# Side-chain changes in a minibinder against a MalT-like TPR protein

The target was a MalT-like TPR region domain-containing protein from the leotiomyceta fungi, possibly a single domain of a longer chain.

Target sequence: MCQRALLGYEKACGPNHTSTLNVVDTFGLLYKFQGNLDEAEKMYQRALQGYEKALGLENVARYRPALVTIENLGDLFAAQERLGEAKEMYSRACTCFQALLGPSSDICQRLERRLASLDAT

The site was almost entirely helical. One side offered hydrophobic residues, including C2, V23, F27, L29, L30 and F33. The other was more polar, with N22, D25, R64, E71, N72, D106 and R110 alongside P65, V68 and I107.

The starting binder had 64 residues and faced the target with helices 1 and 3: PSLRDPIFDYLHRMFGIEPDEVRGILDFLARETRGEGLSLTQHIILLAAHVDEIVREYRRWAAR

Here is the predicted structure of the unmutated complex.
Amino acid sequence: MCQRALLGYEKACGPNHTSTLNVVDTFGLLYKFQGNLDEAEKMYQRALQGYEKALGLENVARYRPALVTIENLGDLFAAQERLGEAKEMYSRACTCFQALLGPSSDICQRLERRLASLDAT
Amino acid sequence: PSLRDPIFDYLHRMFGIEPDEVRGILDFLARETRGEGLSLTQHIILLAAHVDEIVREYRRWAAR
């Protein structure tokens, strides 16, 4: 089902349609949960590149699933002790979520805590 | 009681679904696909692909 669903969306909507890319990002989360960090990164990078291609950089900054993909890359990099790369992803996501949802939103406050945690380490 | 399942947190972050609805939506989807033998993973992928439709149908069902 899962692989057929992804192939079906690629055929019907294209490999860069946002529904297809949401599924790609979800595969990234599932690979990370399984401990397969290399495959998780491949999926998140595909999703992010696809969102950028389909929407353009301005619209990516306004598309909540794409911003979560950026946060997910940050989490993946932090789990691998790639702290500079994690900070870069969290900072990008935080700036965009502040513009989209406002600085008092729960996701902005979460990202600010993660950035502060990286500075303390 | 709040849910701390990483999958529930992901669905909240990704789709803006309130934590108290995430469990209900997954339970609703499991009921609608009962007898198909779908795993939790398959339900999450199905939700990710069809989020707007599934959330809308759940809310209609829940309002009855």
């Amino acid at each position: 089902m899962c692989q057929r669903a992804l192939l079906g969306y690629e055929k019907a909507c294209g490999p860069n349609h946002t529904s297809t890319l949401n599924v790609v990002d979800t595969f990234g989360l599932l690979y990370k949960f399984q401990g397969n960090l290399d495959e998780a990164e491949k999926m998140y990078q595909r999703a992010l590149q696809g969102y950028e291609k389909a929407l353009g950089l301005e619209n990516v900054a306004r598309y909540r699933p794409a911003l979560v993909t950026i946060e997910n890359l940050g989490d993946l990099f932090a789990a691998q002790e790639r702290l500079g790369e994690a900070k870069e992803m969290y900072s990008r996501a935080c700036t965009c979520f502040q513009a989209l949802l406002g600085p008092s939103s729960d996701i902005c406050q979460r990202l600010e805590r993660r950035l502060a945690s990286l500075d303390a380490t | 009681p709040s849910l701390r399942d990483p999958i529930f947190d992901y669905l909240h972050r990704m789709f803006g679904i309130e934590p108290d609805e995430v469990r209900g939506i997954l339970d609703f989807l499991a009921r609608e696909t009962r007898g198909e033998g779908l795993s939790l993973t398959q339900h999450i992928i199905l939700l990710a692909a069809h989020v707007d439709e599934i959330v809308r149908e759940y809310r209609r069902w829940a309002a009855r």

All structures and effects described here are model predictions, untested by experiment. Each variant was made from, and compared with, the best design so far, called the baseline.

## I44->A

Binder I44, on helix 3, only grazed target T26. Trimming it to alanine was expected to enhance affinity, and the change was kept. A44 made no lasting target contact, but binder Y10 now rested against target D25 and binder F15 against P65, while binder I45 left L30. Removing bulk may have let the binder settle differently.

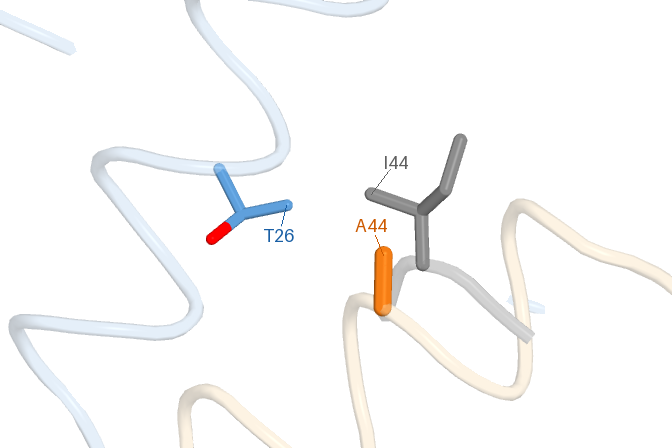
I44->A beside target T26, with the old side chain gray, the new one orange and the target blue. Here and below, any dashes link polar atoms that lie close in one sampled model; the text goes by what most predictions agree on, which may be fewer bonds.

## I45->V

On helix 3, binder I45 lay against target C2, V23 and F27. Valine left predicted affinity about the same, so the baseline stood. V45 lost C2 but held V23 and F27, apparently enough of this hydrophobic patch.

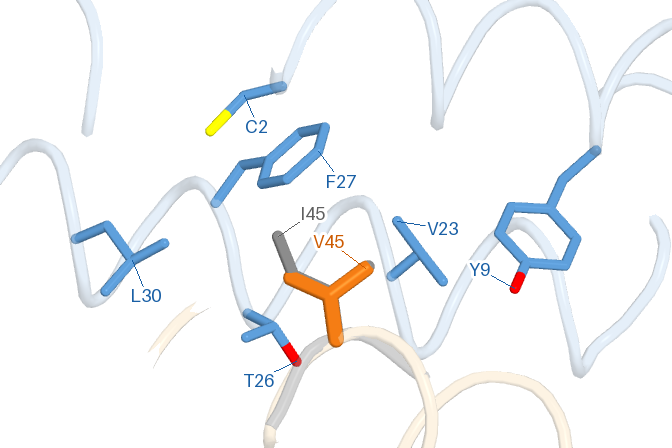
I45->V among target C2, Y9, V23, T26, F27 and L30.

## R13->V

Binder R13, on helix 1, formed a salt bridge with target E71, a hydrogen bond to N72 and a backbone hydrogen bond to R64. It also touched V68 and sat near the like-charged R110. Valine was expected to reduce affinity sharply and was dropped. The binder could no longer be placed confidently, perhaps because a short nonpolar group cannot replace arginine's reach and charge.

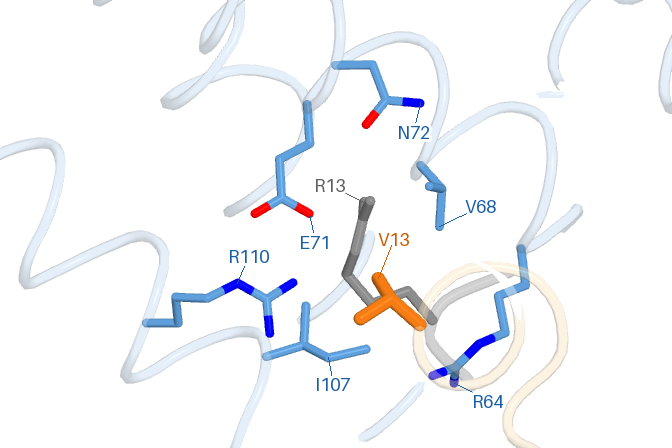
R13->V with target R64, V68, E71, N72, I107 and R110.

## V55->R

Binder V55, on helix 4, had no persistent target contact. Expected affinity hardly moved with arginine, and valine stayed. R55 found no partner either, as suits a position outside the interface, though binder M14 lost contact with target D25.

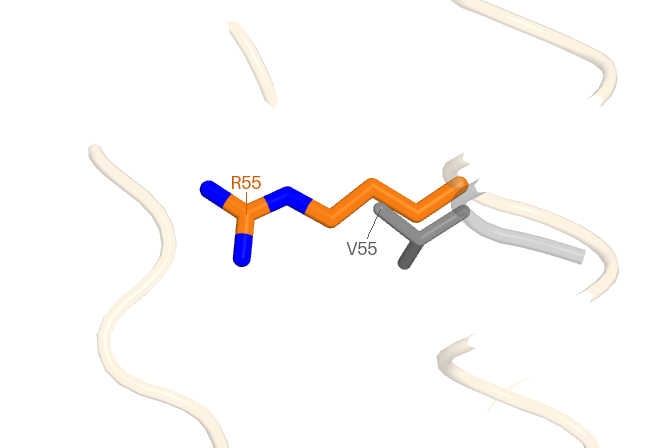
V55->R, with no target residue close enough to draw.

## R13->L

Leucine replaced binder R13, the partner of target E71 and N72. This variant was expected to reduce affinity greatly, leaving the baseline in place. No reliable bound arrangement emerged. Although longer than valine, leucine likewise offers no side-chain hydrogen bonds or charge, which probably mattered here.

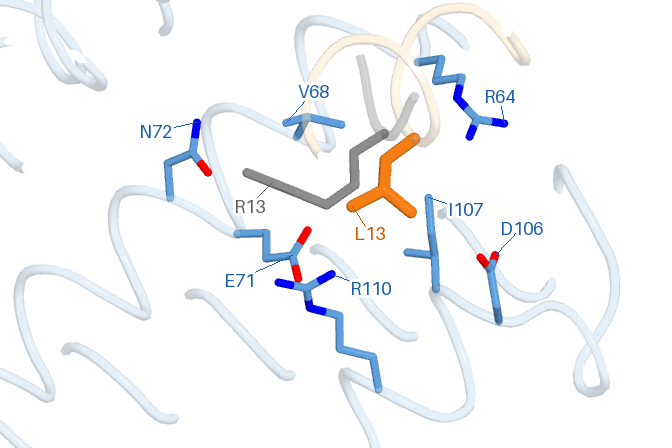
R13->L laid onto the baseline's pose, with target R64, V68, E71, N72, D106, I107 and R110.

## Y10->N

Binder Y10, on helix 1, hydrogen-bonded to target D25 and T26, including the T26 backbone, and pressed against both residues and L29. Asparagine was expected to enhance affinity by a large margin and entered the baseline.

N10 hydrogen-bonded to D25 and N72 while still touching L29. Elsewhere, binder L3 reached target L30, while binder P6, H12 and M14 lost contacts with F33, R64 and D25, respectively. A compact amide linking two polar target residues plausibly fitted better than a bulky ring.

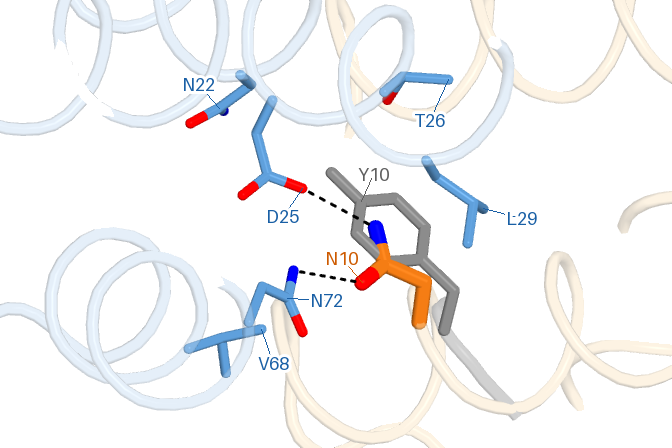
Y10->N among target N22, D25, T26, L29, V68 and N72.

## A48->G

Binder A48, on helix 3, nestled against target N22 and bonded to it through the backbone. Glycine was expected to reduce affinity and was not kept. The hydrogen bond survived, but neither G48 nor binder F15 packed against N22. Losing the methyl group probably loosened the fit, and glycine also tends to destabilize helices.

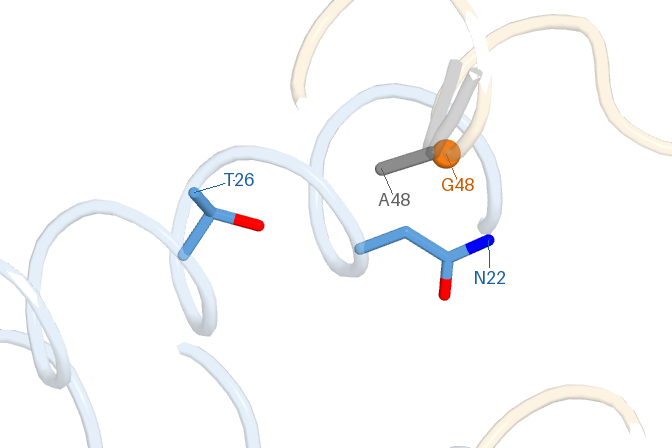
A48->G beside target N22 and T26.

## F8->V

Binder F8 sat on helix 1 without steadily touching the target. Its replacement by valine was expected to enhance affinity and was carried forward. V8 made no lasting contact either, although binder P6 regained target F33. The effect was presumably indirect, and the contacts alone did not explain it.

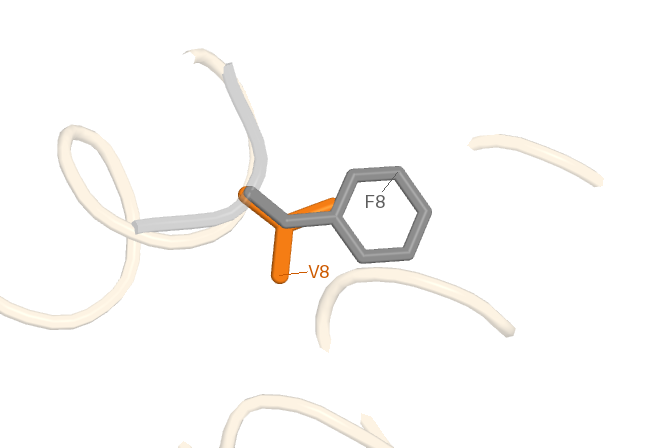
F8->V, with no target residue within drawing range.

## L3->M + I7->L + Q42->M

On helix 1, binder L3 touched target L30 and F33, while I7 brushed L29. On helix 3, binder Q42 scarcely reached target M1 and C2. Together, the changes were expected to enhance affinity, and all three joined the baseline.

M3 added L29 to its position's contacts, L7 settled onto L29, and M42 lay against M1, C2 and A5. Binder P1 also gained target F33, and P6 gained L29. Fuller coverage of the hydrophobic surface was the likely reason, but this variant could not assign credit to any single change.

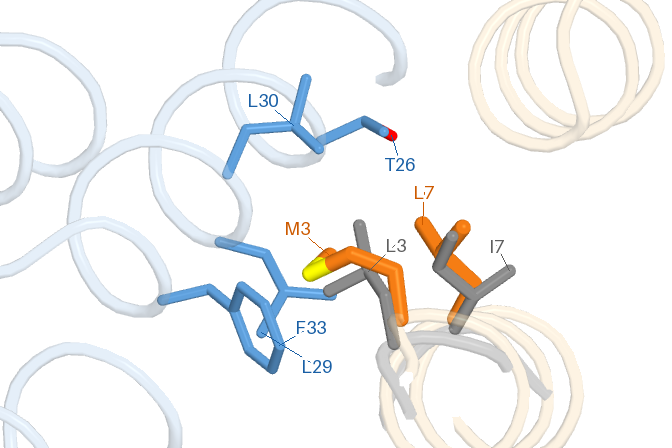
L3->M + I7->L with target T26, L29, L30 and F33.

## D9->T + I45->A + A49->V

Binder D9, on helix 1, formed a salt bridge with target R110. On helix 3, binder I45 covered C2, V23 and F27, while A49 touched target Y9 and made a backbone hydrogen bond to S19. The combination was expected to reduce affinity severely and was set aside.

T9 had no stable partner, A45 held only V23, and V49 kept Y9 but lost S19. Binder R13 traded packing against E71 and I107 for a salt bridge to target D75, near the like-charged R114, and binder T41 moved from C2 to F27. The missing R110 bridge and thinner hydrophobic packing could both have contributed, but their effects were not separable.

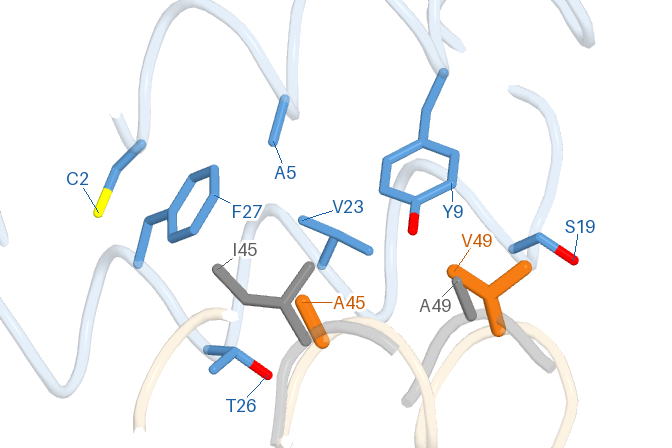
I45->A + A49->V with target C2, A5, Y9, S19, V23, T26 and F27.

## M3->V

Binder M3, early in helix 1, spanned target L29, L30 and F33. With valine, affinity was expected to stay much the same, so methionine remained. V3 touched only F33, and binder P1 lost that residue, suggesting that these contacts contributed little.

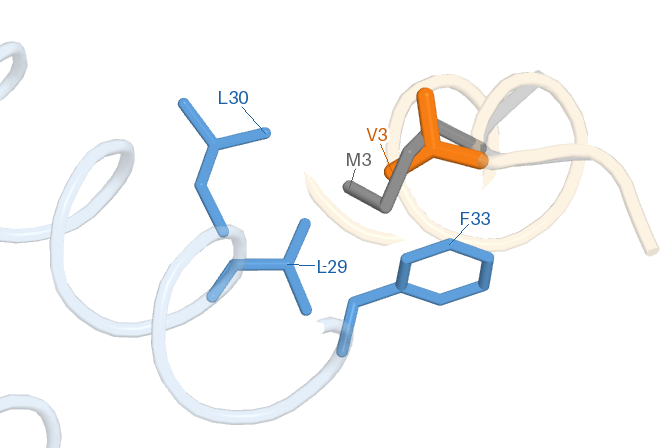
M3->V beside target L29, L30 and F33.

## R13->W

In this baseline, binder R13 retained its polar bonds and lay along target V68, E71 and I107. Tryptophan was expected to reduce affinity, and arginine stayed. W13 kept the backbone bond to R64 and contacted V68, D106, I107 and R110, but lost E71 and N72. Its broad ring may have compensated in part, as valine and leucine could not, without matching arginine's polar interactions.

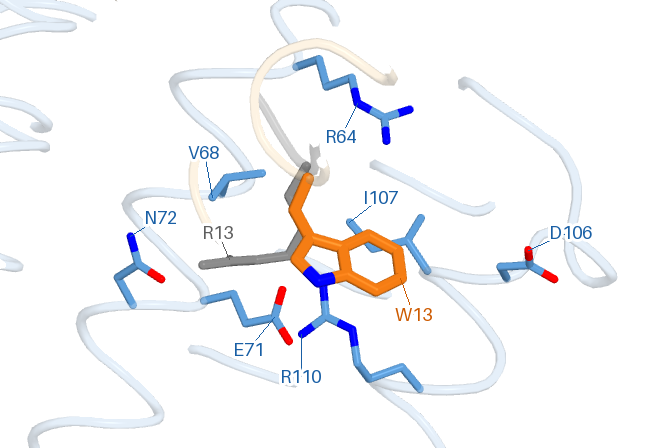
R13->W with target R64, V68, E71, N72, D106, I107 and R110.

## T41->I

Binder T41, on helix 3, rested on target C2 and L30. Isoleucine made little difference to predicted affinity and was not adopted. I41 met the same residues, while binder P6 lost target F33. The extra hydrophobicity apparently found nothing new to cover.

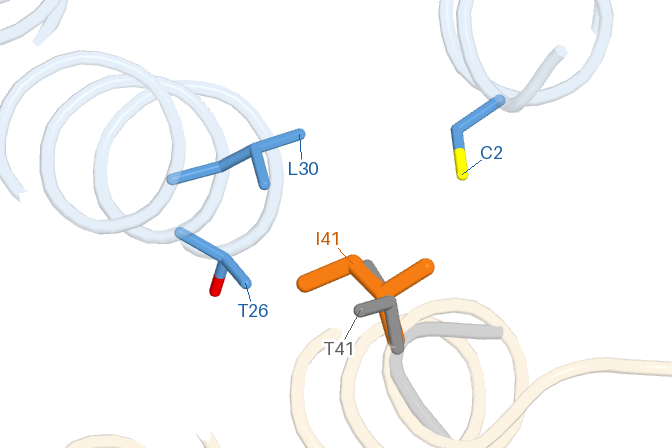
T41->I near target C2, T26 and L30.

## M3->L

This change returned binder M3, which contacted target L29, L30 and F33, to its original leucine. Expected affinity was essentially unchanged, and the baseline kept M3. L3 held L30 and F33, while binder P1 and P6 lost F33. The earlier triple change therefore probably owed its benefit to L7, M42 or both.

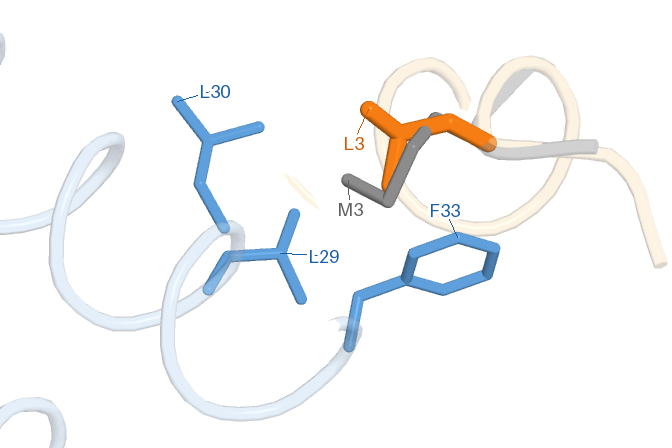
M3->L beside target L29, L30 and F33.

## M14->L

Binder M14, on helix 1, fitted against target N22, P65 and V68. Substituting leucine was expected to reduce affinity, so methionine was retained. L14 kept P65 and V68 but lost N22, which binder F15 picked up. Binder D9 also lost its bridge to R110, and R13 its packing against E71 and I107. A branched side chain may have displaced neighbors that flexible methionine accommodated.

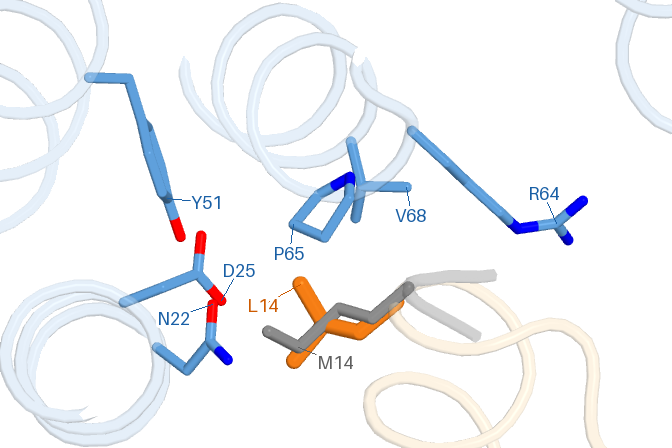
M14->L among target N22, D25, Y51, R64, P65 and V68.

## D27->A

Binder D27, on helix 2, had no regular partner on the target. Alanine was expected neither to enhance nor to reduce affinity appreciably, and the baseline stood. A27 also stayed clear of the target, so the charge probably had little role in binding.

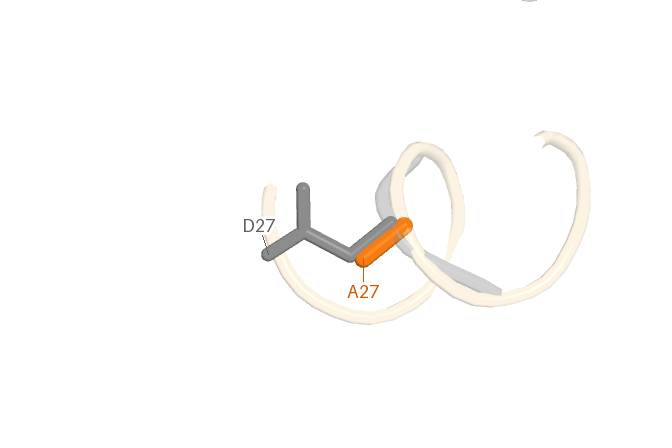
D27->A, with no target residue near enough to show.

## The final design

The best design carried L3->M + I7->L + F8->V + Y10->N + Q42->M + I44->A, together expected to enhance affinity greatly over the start. Its interface was modelled with confidence.

Final sequence: PSMRDPLVDNLHRMFGIEPDEVRGILDFLARETRGEGLSLTMHAILLAAHVDEIVREYRRWAAR

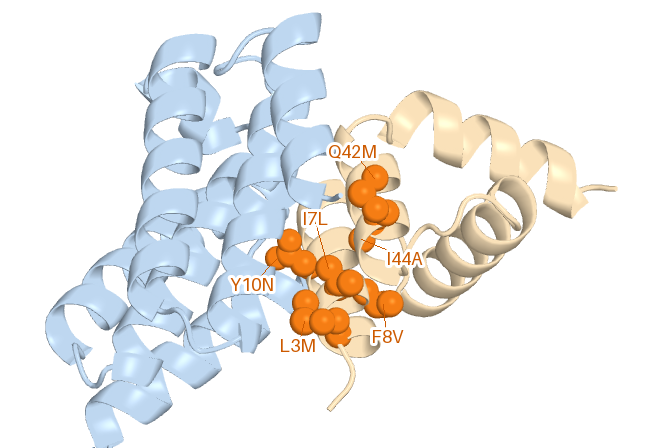
The final complex, with the target pale blue, the binder pale orange and side chains that differ from the start as orange spheres.

## What this target wants from a binder

On helix 1, the predictions favored asparagine over tyrosine at binder position 10, linking target D25 and N72, and arginine at 13, reaching E71 and N72. They also favored flexible methionine at 14, against N22, P65 and V68. Binder D9 paired with target R110, although its contribution was never isolated.

On the hydrophobic side, the favored design placed binder L7 on target L29 and binder M42 on M1, C2 and A5. Position 45 accepted isoleucine or valine against V23 and F27. Alanine was preferred to isoleucine at 44 and to glycine at 48, and valine to phenylalanine at 8. Positions 3, 27, 41 and 55 tolerated the changes tried.

The predictions argued against hydrophobic replacements at 13, leucine at 14, glycine at 48 and the combination D9->T + I45->A + A49->V.